Mutating a nanobody against a Bro-N domain protein

The starting design is a nanobody that lays its CDR3 along a strand of its target, a Bro-N domain-containing protein from a termite gut metagenome. Every structure and binding outcome here is computed, and none is measured.

Target sequence: MKTTEKGRLSITTDRNNKQVVVFQPINNTIWMNRNELCELFGVYMQATNVAIDAIFKAKIFRVEDVCKCQRHVKGNRINYDITEVNLDVVVAMAFHLDSPNAMLLRKWFMEQLMRPKRIDFSLLNTTQNYSLN

Starting nanobody: QVQLVESGGGLVQAGGTLKLSCAASGSTFGIILMAWYRQAPGKQRELVASISDDGDTFYADSVKGRFTISKDNAENTLYLRMNSLKPEDTAVYYCKALQRLVLRFVEYWGQGTQVTVSS

Folding the sequences together gives this model.
């Protein structure tokens, strides 16, 4: 599979039939096309297109920062078809859509923000050695 | 299906004034930006000025204070008033419109109008 090129965000089922979120970013993001977004959120293409359009109408992102486009030239007209969106847009979509998968993802995202950090000495190799109690 | 037709170009002496027009027709819904570009012989096309659907404007440093971009929304016409023209302003001037559709952006270009500034 091509997760090493664009990362992965998906909802899968473990051996206990429990839904789990799989998040494997590359370069601190992921890239997803519309078919992958439909599968992730459990919605049809129409809902996906509407959500993305609403997010761009809100002008909170620069399209060039969060999208990949396919460029097509025909005479004096140039079309830029949005082919993929990054993690910023996916997170925004999770809060825009009203599907069971979107609800699960919103909850999962919030849990990641609220997790207490763990101190690991391998991550603190630049700090002075001090006694742990 | 937006068509852009530029007019108002011509020959003018340095220090002179010209006003360019770009008439937009067709399915103009969703245009979020209109702009003037120019291309001198042997050079790359460069942005001169732009105006957004919110009325925000941008000017290239080389034209600030001399050029004014404006738009008549009732007539769907973009203007560029060019004052204190210099020989370096000699170029073909192109109108651009950027249209946002659902998950697509479309750039439309006019055919251009020649501006020649003699010394």

Numbering runs sequentially along each chain, not by an antibody scheme. Binder Leu103, Phe105, Glu107 and Trp109 form backbone hydrogen bonds with target Ile82, Tyr80, Ile78 and Asn76, respectively. Salt bridges join binder Arg104 to target Asp81, and binder Asp53 and Asp54, in CDR2, to target Lys59. Each candidate is compared with the parent sequence, the best design so far.

Introducing L33D+V102S leaves predicted affinity about unchanged. Binder position 33, in CDR1, has no steady target contact with either side chain, and position 102 only grazes target Asn49 and Asp53 before and after. Neither seems to contribute much here, and the parent sequence stays.

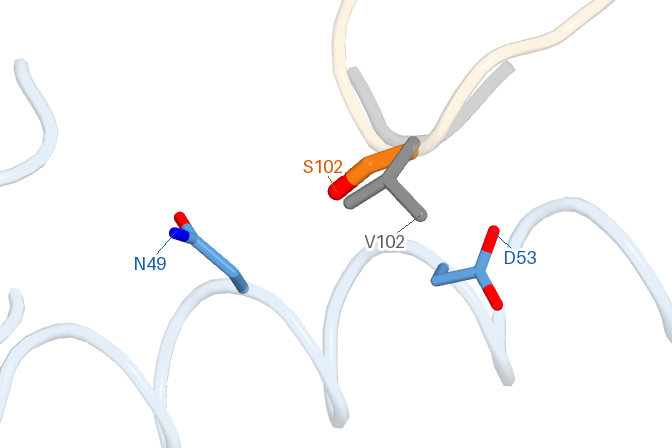
V102S beside target Asn49 and Asp53, with the old side chain gray, the new one orange and target residues blue. Throughout, dashed lines are the polar contacts of just the one model drawn; the text follows the consensus of the predictions, so the two can differ.

The F105Y+V106P change seems to hurt predicted binding badly. Binder Phe105 normally nestles against target Val63, Tyr80 and Ile82, and Val106 against target Arg77. The candidate cannot be placed reliably, but a hydroxyl may suit that greasy patch poorly, and proline may distort the strand pairing.

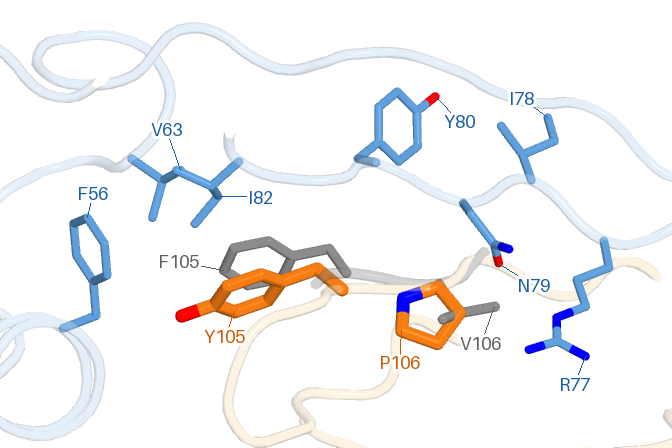
F105Y+V106P laid onto the earlier design's pose, with target Val63, Arg77, Tyr80 and Ile82.

The L103N+F105Y change greatly hurts modelled binding. In the parent sequence, Leu103 rests against target Arg34, Asn49 and Ile52. Both mutations add polarity to hydrophobic side chains at the interface, a plausible cost, though no dependable complex emerges to show it.

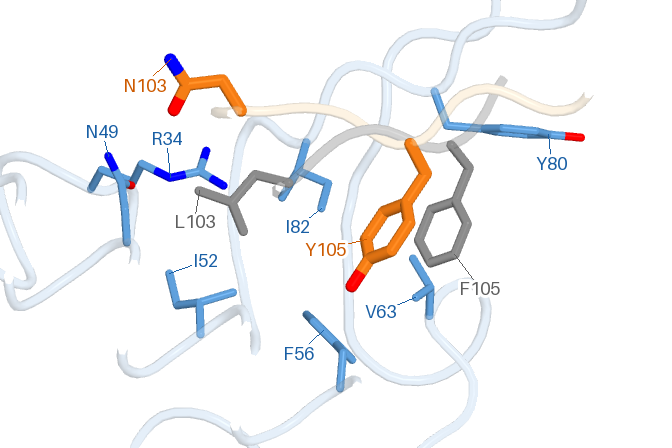
L103N+F105Y with target Arg34, Asn49, Ile52, Val63 and Tyr80.

For F105L+E107Q, the prediction is a steep decline from the parent sequence. Leucine removes the aromatic ring at binder position 105, while glutamine removes the charge of Glu107, which lies against target Tyr80 and hydrogen-bonds to it. The new binding mode is uncertain, and either loss could be responsible.

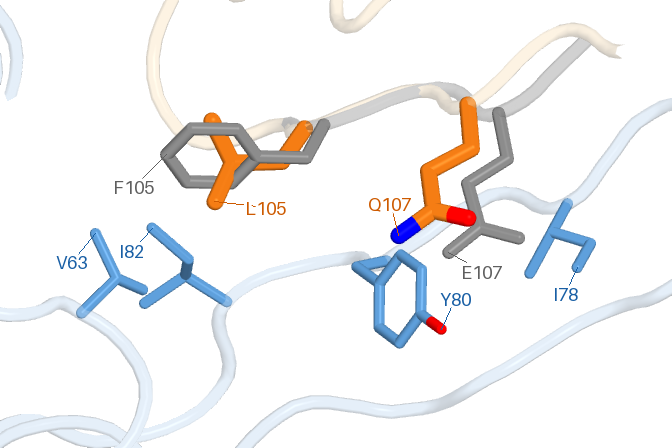
F105L+E107Q with target Val63, Ile78, Tyr80 and Ile82.

Introducing R100Y+E107Y sharply decreases predicted affinity. Binder Arg100 lies against target Lys57 in the parent sequence, and Glu107 engages target Tyr80. Stiff, neutral rings may be poor substitutes for these flexible, charged side chains, but the candidate has no trustworthy placement to check.

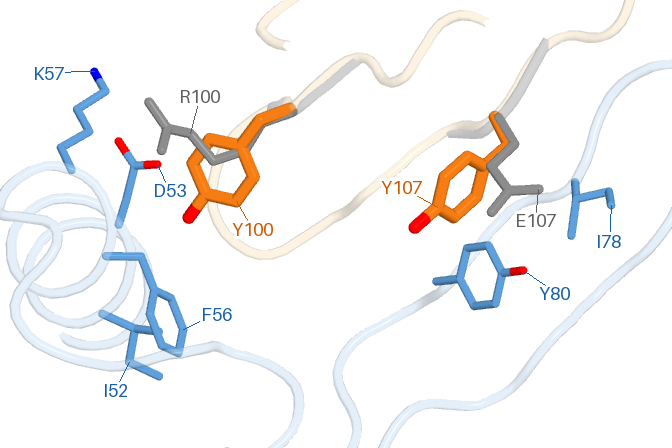
R100Y+E107Y laid onto the earlier design's pose, with target Asp53, Lys57, Ile78 and Tyr80.

The L33S+L103I change seems to help predicted binding. Binder Ile103 keeps leucine's contacts with target Arg34, Asn49 and Ile52 and its backbone bond to Ile82, while Ser33 stays off the interface. Binder Val102 now settles against target Asp53, and Arg104 loses contact with target Asn79. Beta-branched isoleucine may favor the extended backbone, although its effect cannot be separated from serine's. Both mutations are carried forward.

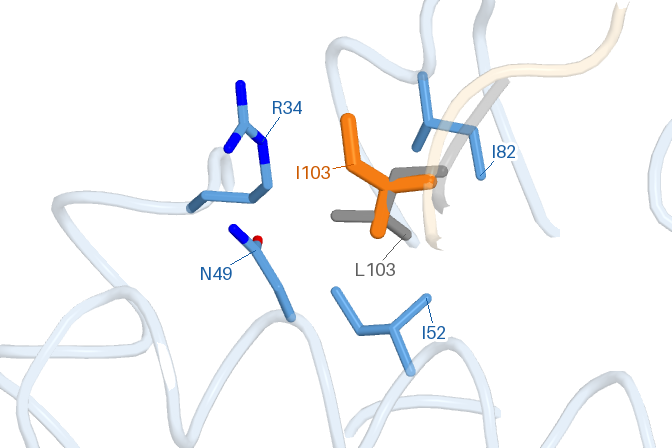
L103I with target Arg34, Asn49, Ile52 and Ile82.

The D54N+R104M change severely hurts computed binding. Binder Asn54 only brushes target Lys59, where aspartate forms a salt bridge. Met104 touches target Asn79 and Asp81 but cannot make arginine's salt bridge to the latter. These losses apparently outweigh any relief from removing a positive charge near target Arg77.

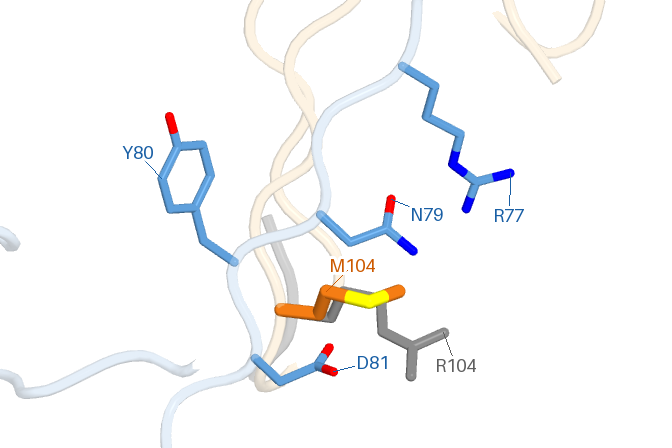
R104M with target Arg77, Asn79, Tyr80 and Asp81.

For D54E+R104E, expected affinity falls far below that of the parent sequence. Binder Glu54 lengthens the acid that pairs with target Lys59, and Glu104 reverses the charge facing target Asp81. Repulsion there is a reasonable guess, though the complex is too uncertain to confirm it.

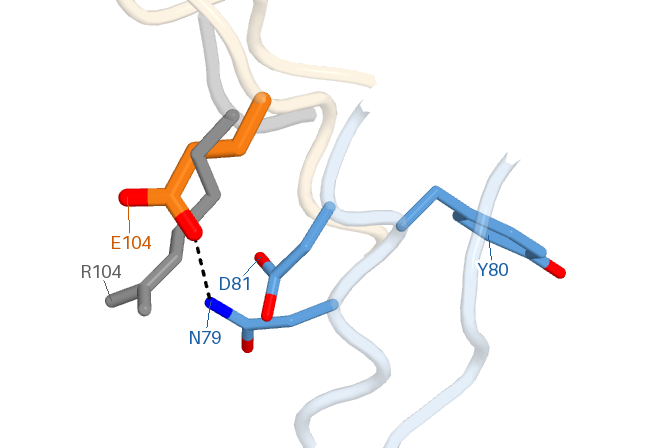
R104E with target Asn79, Tyr80 and Asp81.

Introducing F58N+L98F increases predicted affinity. Binder position 58, in CDR2, becomes smaller and polar, while position 98, in CDR3, becomes aromatic. Neither touches the target steadily before or after, so the contacts do not explain the gain. Both join the parent sequence.

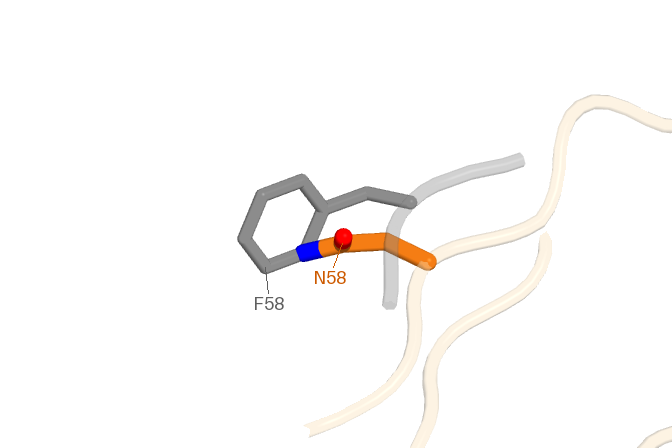
F58N, with no target residue close enough to draw.

The R100T+F105Y change seems to hurt modelled binding considerably. Binder Arg100 by now forms a salt bridge with target Asp53, which short, neutral threonine cannot reproduce, and Tyr105 again adds a hydroxyl at a hydrophobic contact. Either could explain why the candidate finds no convincing fit.

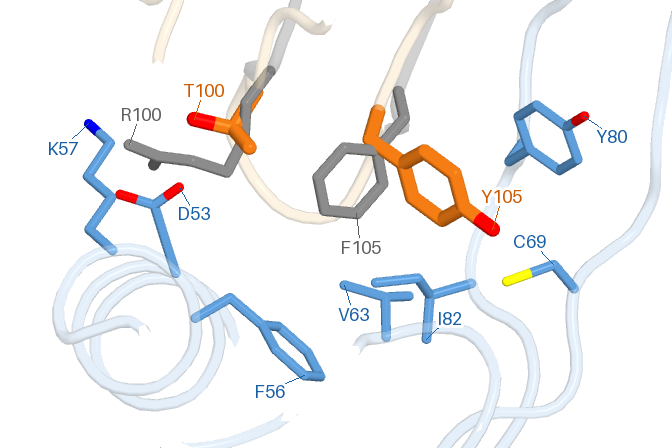
R100T+F105Y with target Asp53, Phe56, Lys57, Val63 and Tyr80.

The G30N+I32E change helps predicted binding. Neither of these binder CDR1 positions has a steady target contact in the parent sequence. Asn30 still has none, but Glu32 lightly touches target Phe56 and Lys59, and binder Arg100 gains contact with target Phe56. An acid near the lysine may offer some attraction, though neither mutation is tested alone. Both are kept.

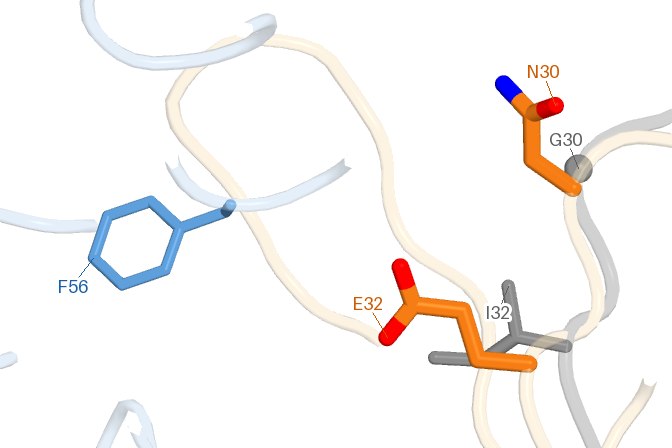
G30N+I32E with target Phe56.

For I103L+E107Y, the computed result is a large decline from the parent sequence. Binder Leu103 regains a contact with target Ile52 that isoleucine has by now lost. Tyr107 keeps its backbone bond and still leans on target Tyr80, but no longer hydrogen-bonds to it. That missing bond may matter, as may the return to leucine. New contacts from binder Val106 and Trp109 to target Asn79 and Asn76 do not compensate.

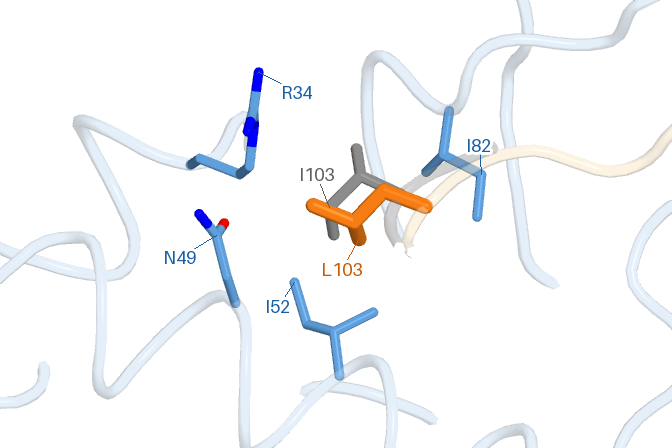
I103L with target Arg34, Asn49, Ile52 and Ile82.

Introducing E32G+F105Y greatly decreases predicted affinity. Binder Gly32 gives up glutamate's light contacts. Tyr105 retains target Val63 and Ile82 and the backbone bond to Tyr80, but both it and binder Arg100 lose target Phe56. This suggests that packing around that ring matters.

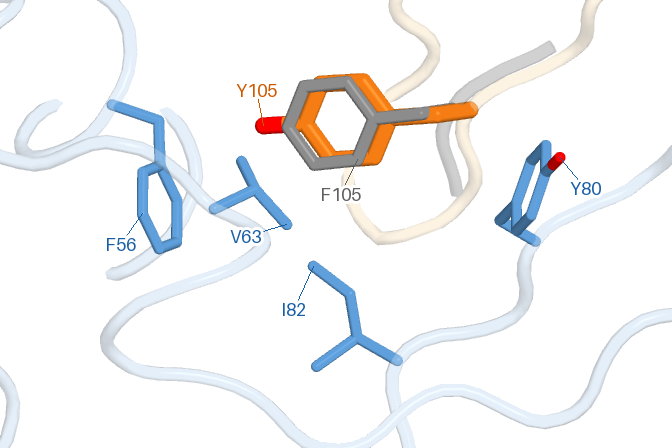
F105Y with target Phe56, Val63, Tyr80 and Ile82.

The D53N+R104Q change seems to hurt computed binding. Binder Asn53 keeps only a faint contact with target Lys59 in place of a salt bridge, and Gln104 trades the salt bridge with target Asp81 for a hydrogen bond and packing. That polar link may be why the decline is milder than for the candidate with methionine here, although the accompanying mutations differ.

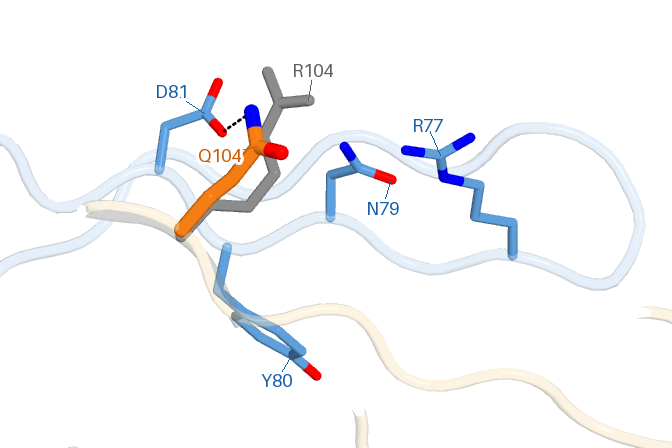
R104Q with target Arg77, Asn79, Tyr80 and Asp81.

The R100W+I103E change badly hurts predicted binding. Binder Trp100 touches target Phe56 and Ile82, but loses Lys57 and offers target Asp53 a hydrogen bond instead of a salt bridge. Glu103 keeps the backbone bond while losing contact with target Arg34 and Asn49, suggesting that this site prefers a hydrophobic side chain despite the nearby arginine.

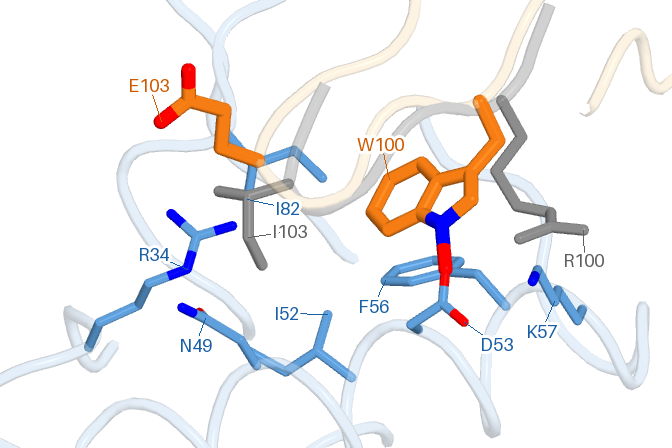
R100W+I103E with target Arg34, Asn49, Asp53, Phe56 and Ile82.

The best design carries G30N+I32E+L33S+F58N+L98F+L103I. It is predicted to bind far better than the starting nanobody, with a confidently modelled interface.

Final sequence: QVQLVESGGGLVQAGGTLKLSCAASGSTFNIESMAWYRQAPGKQRELVASISDDGDTNYADSVKGRFTISKDNAENTLYLRMNSLKPEDTAVYYCKAFQRLVIRFVEYWGQGTQVTVSS

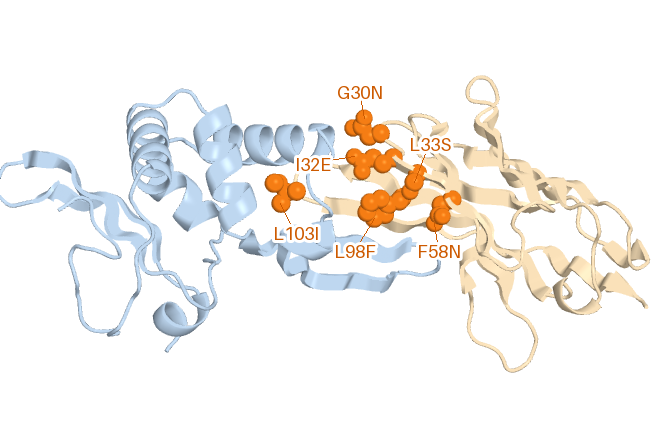
The final complex, with the target pale blue, the binder pale orange and side chains that differ from the start as orange spheres.

The predictions favor a CDR3 that pairs its backbone with the target from Asn76 to Ile82. Along it, they favor hydrophobic Ile103 against target Arg34 and Asn49, Phe105 among target Phe56, Val63 and Ile82, and Glu107 hydrogen-bonded to target Tyr80. They also favor complementary charges: binder Arg100 with target Asp53, binder Arg104 with target Asp81, and an acidic CDR2, notably binder Asp53, facing target Lys59.

Because mutations come in pairs, individual preferences remain inferences. Still, the predictions disfavor every candidate with tyrosine or leucine at binder position 105, a polar residue at 103, proline at 106, or a lost charge at 53, 54, 100, 104 or 107. They favor keeping the chemistry of this core intact and varying the positions around it.